Side-chain replacements in an antibody Fv against a response regulator receiver

The surface covered by this antibody centres on the end of a target helix, where a glutamate, a lysine, an asparagine and an arginine lie close together. It extends into the following loop and onto neighbouring helices and loops, which offer exposed backbone groups and a small nonpolar patch. The target is a response regulator receiver from Desulfovibrionaceae, possibly one domain of a larger protein. All structures and binding outcomes described here are predictions, with no affinity measurements behind them.

Target sequence: MSEKTTVLVVDDEERFASNMVTLLQEHDLAARAVHSGEEALDMLQREDFDVILLDVKMPGLSGIGTLEKLNRMGVDSKVIVLTGHASVDDAVTLLDLGAVDYLLKPSKTHKVLEMIRLAKEGRDLQKQAGK

Starting Fv: VH: EVQLVQSGAEVKKPGESLKISCKGSGYSVIGVWDGWVRQMPGKGLEWMGDIDLSDSYITYSEKFKVQVTISADKSISTAYLQWSSLKASDTAMYYCARQDFRKNVGPINAFEYWGQGTLVTVSS VL: DIVMTQTPLSLSVTPGQPASISCRSSQSILRSSGKTLLHWYLQKPGQSPQLLIYKVSNRYSGVPDRFSGSGSGTDFTLKISRVEAEDVGVYYCSQLRGLLFTFGQGTKVEIK

Folding the sequences together gives this model.
Amino acid sequence: MSEKTTVLVVDDEERFASNMVTLLQEHDLAARAVHSGEEALDMLQREDFDVILLDVKMPGLSGIGTLEKLNRMGVDSKVIVLTGHASVDDAVTLLDLGAVDYLLKPSKTHKVLEMIRLAKEGRDLQKQAGK
Amino acid sequence: EVQLVQSGAEVKKPGESLKISCKGSGYSVIGVWDGWVRQMPGKGLEWMGDIDLSDSYITYSEKFKVQVTISADKSISTAYLQWSSLKASDTAMYYCARQDFRKNVGPINAFEYWGQGTLVTVSS
Amino acid sequence: DIVMTQTPLSLSVTPGQPASISCRSSQSILRSSGKTLLHWYLQKPGQSPQLLIYKVSNRYSGVPDRFSGSGSGTDFTLKISRVEAEDVGVYYCSQLRGLLFTFGQGTKVEIK
Repeated sequence: MSEKTTVLVVDDEERFASNMVTLLQEHDLAARAVHSGEEALDMLQREDFDVILLDVKMPGLSGIGTLEKLNRMGVDSKVIVLTGHASVDDAVTLLDLGAVDYLLKPSKTHKVLEMIRLAKEGRDLQKQAGK
Repeated sequence: EVQLVQSGAEVKKPGESLKISCKGSGYSVIGVWDGWVRQMPGKGLEWMGDIDLSDSYITYSEKFKVQVTISADKSISTAYLQWSSLKASDTAMYYCARQDFRKNVGPINAFEYWGQGTLVTVSS
Repeated sequence: DIVMTQTPLSLSVTPGQPASISCRSSQSILRSSGKTLLHWYLQKPGQSPQLLIYKVSNRYSGVPDRFSGSGSGTDFTLKISRVEAEDVGVYYCSQLRGLLFTFGQGTKVEIK
């Protein structure tokens, strides 16, 4: 019954992404990382994730560009935006595109885990109500 | 309501270049994709490709990716379809169509809005 | 690439009778994230295409309830419970998997 919540971390800063995956795995989440928007698109064509942690500022395909393509692909994973201080306007745009919330980088572990839990609950309710 | 207005009919000779346009109403381009669909005389619909107006990210059908160029000018909410050298086999009706993924609309993930079509006739 | 095959390619229907159009994909269009982006369009004579059904079974705004869509995996069906004269035209299924669209070849519906 209780499968682990699956999380995809999308961040071009490889050390940050690796540390996040390790942290999430230590808290019983099935976490993986990709390091570009393009890699995220490729991964999400083949695999499903409950939650996506999406960096705003990435070289190449940006967080905004990535979410636009994920929406077109029909990906219904819950997106939590990771943003630096200078990216607040982009975070607002991502919320308008359907991201559920945002976190400033860096954030406390407890806050990250709570947002993932709420996002997963929201996805479960949406699947239960609207399939 | 969204309206897509295409440029007018064209009569061309083989080897000539051509650029046709599709202008949308409204000025927000975030979450908006415009696609091009060909219909040869008496035939079905063929998706040629589309473009994200906000960042000009283009996806081509494999069949068409070396035959045409898709582009956009987001400042005027306009997508383009272009040939460098027309062939008689390019004679067709060309439609533009739009998908809109903004959260307050709810994504349909389909071509919701269609232009009136641009007839291109290529004959020697 | 995914090929969408429609059957029949042509259909003559007595007014008031039901019609059914099949659309088959060459491979599953169910994404691992659960959505199936299978849509139906109608092109009436002399008109641009118009959206009828999106995501398998959802009627687009203004589409009469005599139209219904169903299916999963590779097999999809559009049904018209009672065909009316205004329903004549060519019906297309389409799919989106990843960022690539494909149309079926179309089914012409006529009144006899």

Numbering runs sequentially along each chain. Antibody residues are marked VH or VL, and unmarked residues belong to the target. Each mutant is built from and compared with the reference, the best design so far, which is initially the starting Fv.

1. The first mutant combines F to I at VH position 101 with R to N at VL position 31. The phenylalanine, in CDR-H3, rests against N71 and R72; the arginine, in CDR-L1, lies on M73 and hydrogen-bonds to the backbone of L44 and M73. The modelled interface improves greatly, and this mutant becomes the reference. VH I101 touches E68, N71 and R72, and its backbone bonds to N71. VL N31 bonds to the backbone of M73 and G74, while VL S32 and VL S33 gain hydrogen bonds to L44 and D76, respectively. The shorter asparagine may let CDR-L1 settle against the target, although this comparison cannot divide the credit between the replacements.

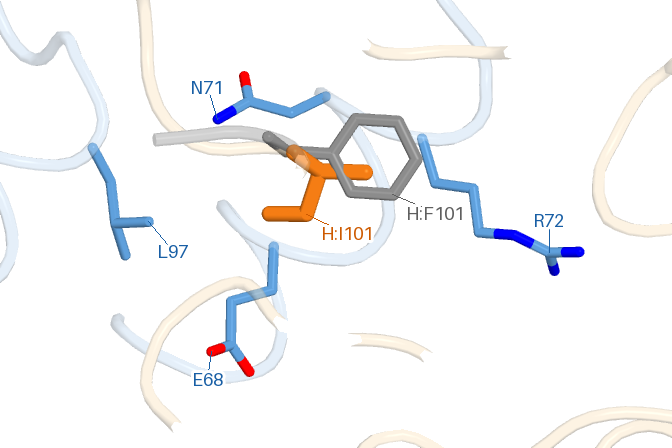
F to I at VH position 101 beside E68, N71 and R72, with the old side chain in gray, the new one in orange and target residues in blue. Throughout, dashed lines are the polar contacts of just the one model drawn; the text goes by what most predictions agree on, which may be fewer bonds.

2. The replacement is D to T at VH position 52, in CDR-H2, where the aspartate forms a salt bridge with K69 and sits near the like-charged E68. This mutant is predicted to bind better and is carried forward. The threonine packs against K69, while VH I101 loses contact with R72. Relief of the repulsion from E68 probably outweighs the lost salt bridge.

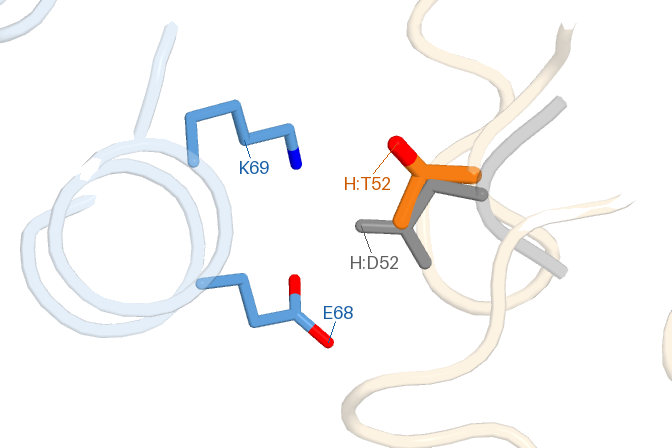
D to T at VH position 52, with E68 and K69.

3. In CDR-H1, I to W at VH position 30 replaces a side chain that lies on T93 and L97. Predicted binding is about the same, so the reference stands. The tryptophan keeps T93 and reaches I64 and E68 but leaves L97, apparently trading one patch for another of similar value.

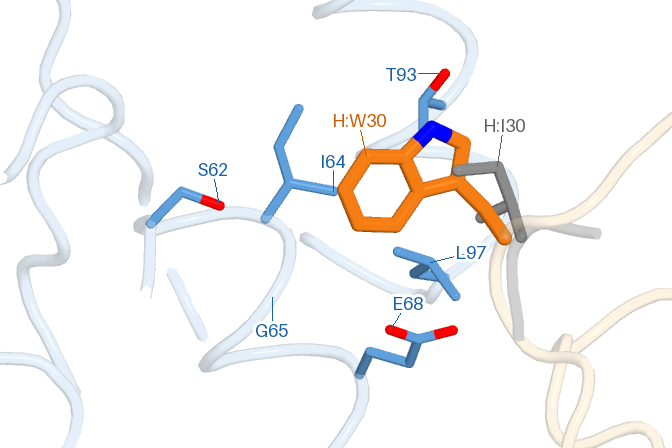
I to W at VH position 30, with I64, E68, T93 and L97.

4. N to Q at VL position 31 lengthens the amide side chain that bonds to the backbone of M73 and G74. The modelled interface deteriorates, and the asparagine stays. Glutamine holds only the bond to M73. VL S32 exchanges its bond to the L44 backbone for one to E47, and VL S33 loses its bonds to D76. The extra methylene seems to disturb the fit of the surrounding loop.

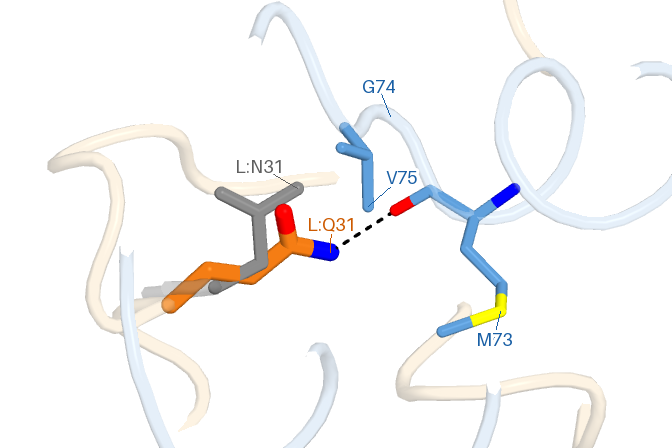
N to Q at VL position 31, with M73, G74 and V75.

5. This mutant pairs W to V at VH position 33 with T to F at VH position 52. In the reference, the tryptophan covers E68, K69 and R72, and the threonine touches K69. Binding is predicted to be better, and both replacements enter the reference. VH F52 now spans E68, K69 and R72, while VH V33 touches only R72. The backbone bond from VH I101 to N71 reappears, and VH N109 loses its bond to the R72 backbone. In effect, the aromatic cover moves from CDR-H1 to CDR-H2. The valine may make room for the new ring, but neither replacement is tested alone.

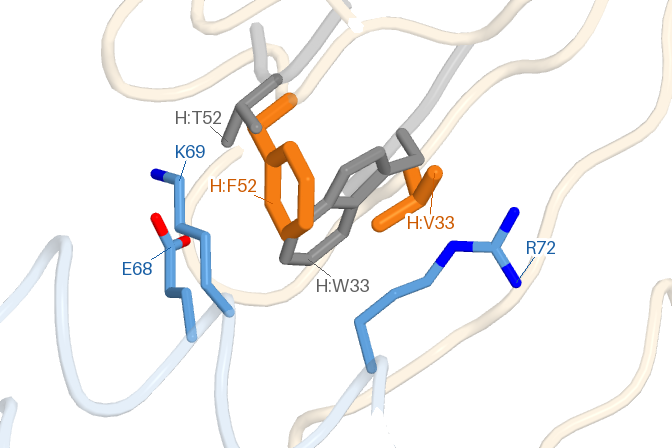
T to F at VH position 52 and W to V at VH position 33, with E68, K69 and R72.

6. D to S at VH position 55 accompanies N to I at VH position 109. The aspartate pairs with K69 close to E68, and the asparagine bonds to the N71 backbone. The mutant is predicted to bind worse and is set aside. VH S55 bonds to E68 and VH I109 leans on R72, but the original interactions disappear, as do the bonds from VH G31 and VH S54 to E68. The cost could come from the missing salt bridge, the lost hydrogen bonds or both.

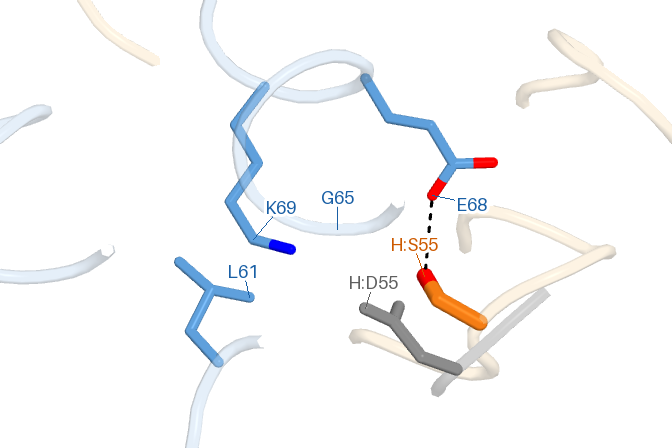
D to S at VH position 55, with L61, G65, E68 and K69.

7. Here I to L at VH position 30 is combined with F to D at VH position 52. The isoleucine contacts T93 and L97, and the phenylalanine lies across E68, K69 and R72. The modelled interface deteriorates sharply, and the reference is retained. The leucine keeps the same partners, whereas the aspartate regains the K69 salt bridge and again puts negative charge beside E68. R72 also loses its hydrogen bond from VH Q99 and its contact with VL L96. VH position 52 is the likelier cause, in agreement with mutant 2.

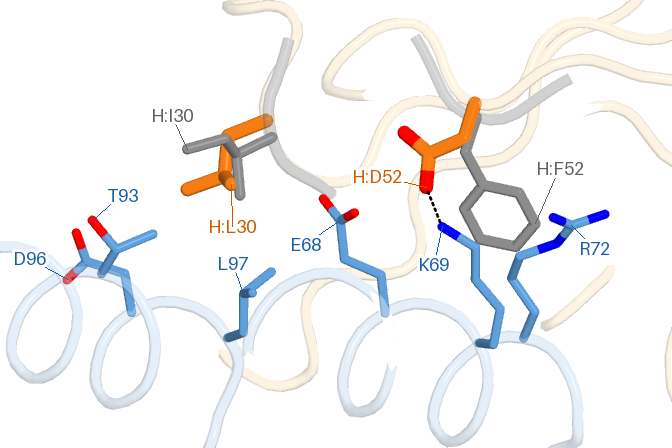
F to D at VH position 52 and I to L at VH position 30, with E68, K69, R72, T93 and L97.

8. S to N at VL position 33 alters a residue that touches V75 and bonds to both the backbone and side chain of D76. The modelled interface is no better or worse, and the serine is kept. Asparagine still engages D76 and bonds to the G74 backbone, which VL N31 releases. The loop appears to redistribute its hydrogen bonds without net benefit.

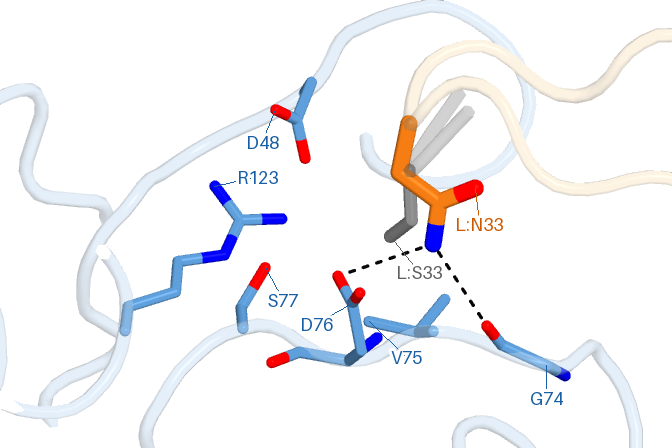
S to N at VL position 33, with G74, V75 and D76.

9. The replacements are V to M at VH position 33 and I to F at VH position 101. The valine touches R72; the isoleucine contacts E68, N71 and R72, with a backbone bond to N71. Predicted binding hardly changes, and neither is adopted. Both new side chains meet R72, and the phenylalanine also touches N71, though without the backbone bond or the E68 contact. R72 loses its bond from VH Q99 but gains bonds with VH N109 and VL L99. Unless the methionine is compensating, this suggests that the gain in mutant 1 owes more to VL N31.

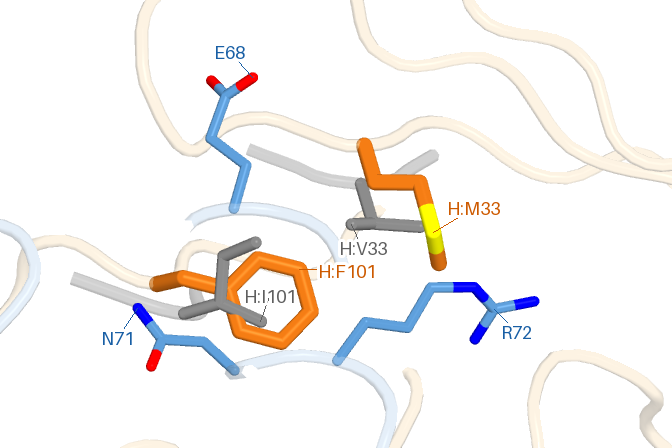
I to F at VH position 101 and V to M at VH position 33, with E68, N71 and R72.

10. V to Y at VH position 105 changes a CDR-H3 residue with no persistent target contact. The mutant is predicted to bind about as well as the reference, which remains in place. Tyrosine finds no lasting partner either, which probably explains the indifference, although contacts of VH I101 with N71 and VL K35 with K131 lapse.

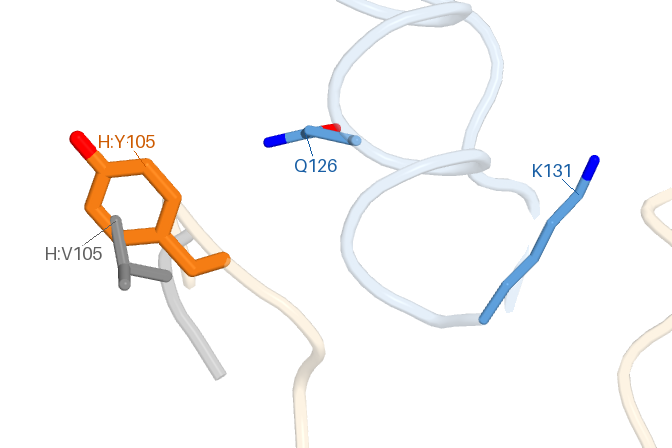
V to Y at VH position 105, with Q126 and K131.

11. Q to M at VH position 99 is made together with N to R at VL position 31. The glutamine lies against R72 and hydrogen-bonds to it, while the asparagine bonds to the backbone of M73 and G74. Worse binding is predicted, so the reference holds. Methionine preserves the packing on R72 without the hydrogen bond. The arginine only grazes L44, Q45 and M73, and the adjacent VL serines lose their bonds to the backbone of L44 and D76. As in mutant 4, a longer residue at VL position 31 seems to unsettle CDR-L1, though the methionine may share responsibility.

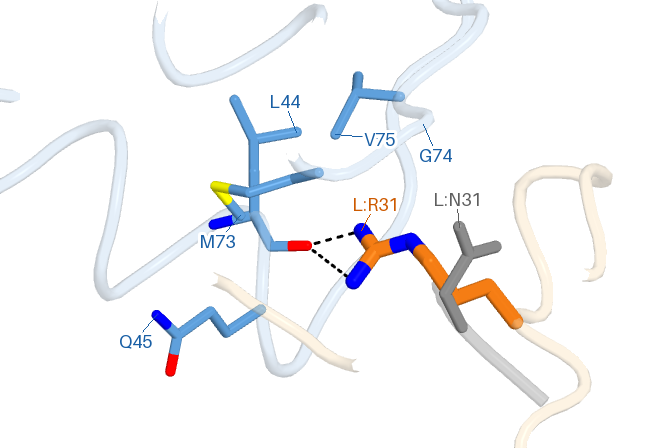
N to R at VL position 31, with L44, Q45, M73 and G74.

12. In CDR-L3, R to K at VL position 97 is paired with G to A at VL position 98. The arginine bonds to the Q45 backbone, and the glycine brushes Q45 and M73. The modelled interface remains comparable, and the pair is not carried forward. Lysine makes no lasting contact, but the alanine methyl rests on Q45, perhaps offsetting the lost bond.

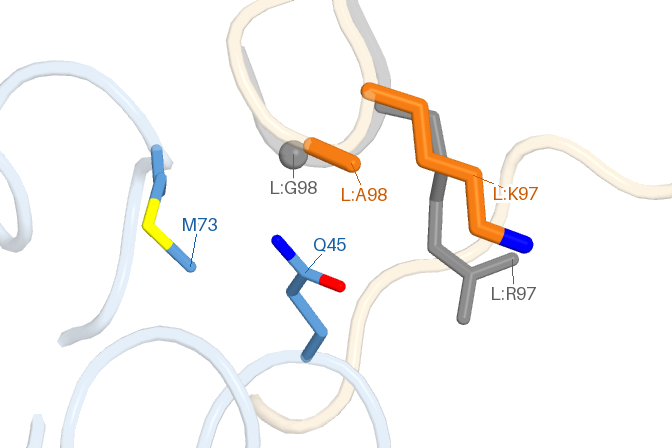
G to A at VL position 98 and R to K at VL position 97, with Q45 and M73.

13. This mutant carries I to L at VH position 30 and N to D at VH position 109. The isoleucine sits on T93 and L97, and the asparagine bonds to the N71 backbone. There is little change in predicted binding, and the reference stays. Leucine covers the same patch, while the aspartate only just reaches N71. New bonds from VH K103 and VH N104 to the backbone of L97 and D96, respectively, may compensate.

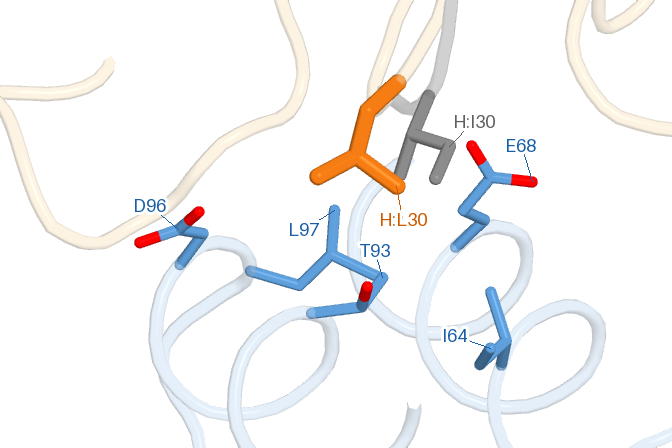
I to L at VH position 30, with I64, T93 and L97.

14. S to Q at VL position 33 is combined with L to Y at VL position 96. The serine contacts V75 and bonds to D76, and the leucine flanks R72. Predicted binding is level with the reference, and neither replacement is kept. Glutamine stays on V75 but bonds to the backbone of L44 and E47 instead, while tyrosine adds a hydrogen bond to its packing on R72. Bonds lost elsewhere, to G74, Q45 and K131, plausibly cancel these gains.

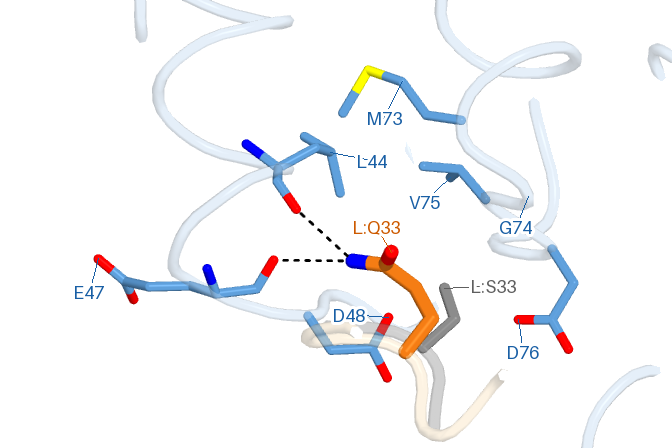
S to Q at VL position 33, with L44, E47, V75 and D76.

The best design overall is mutant 5, which has a confidently modelled interface and is predicted to bind far better than the starting Fv. It differs from the start in carrying VH V33, VH F52, VH I101 and VL N31.

Final Fv: VH: EVQLVQSGAEVKKPGESLKISCKGSGYSVIGVVDGWVRQMPGKGLEWMGDIFLSDSYITYSEKFKVQVTISADKSISTAYLQWSSLKASDTAMYYCARQDIRKNVGPINAFEYWGQGTLVTVSS VL: DIVMTQTPLSLSVTPGQPASISCRSSQSILNSSGKTLLHWYLQKPGQSPQLLIYKVSNRYSGVPDRFSGSGSGTDFTLKISRVEAEDVGVYYCSQLRGLLFTFGQGTKVEIK

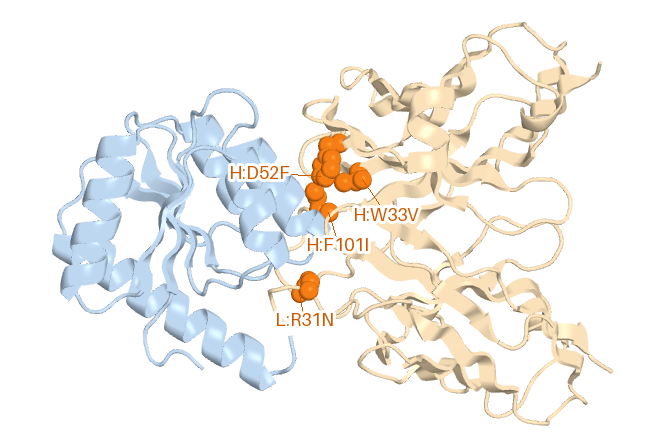
The whole final complex, with the target in pale blue, the Fv in pale orange and side chains that differ from the start as orange spheres.

The predictions favor a binder that covers E68, K69 and R72 with an uncharged side chain at VH position 52, best of all phenylalanine paired with a small residue at VH position 33. In that arrangement, R72 is held by a salt bridge from VH D50, a hydrogen bond from VH Q99 and nonpolar neighbours including VH I101, VL L96 and VL L99. Along M73 to D76, the models favor short polar side chains that can reach the backbone, above all asparagine at VL position 31. VH positions 30 and 105 and VL position 33 tolerate the alternatives tried without benefiting from them. The predictions argue against aspartate at VH position 52, longer side chains at VL position 31, and giving up VH D55 and VH N109 together.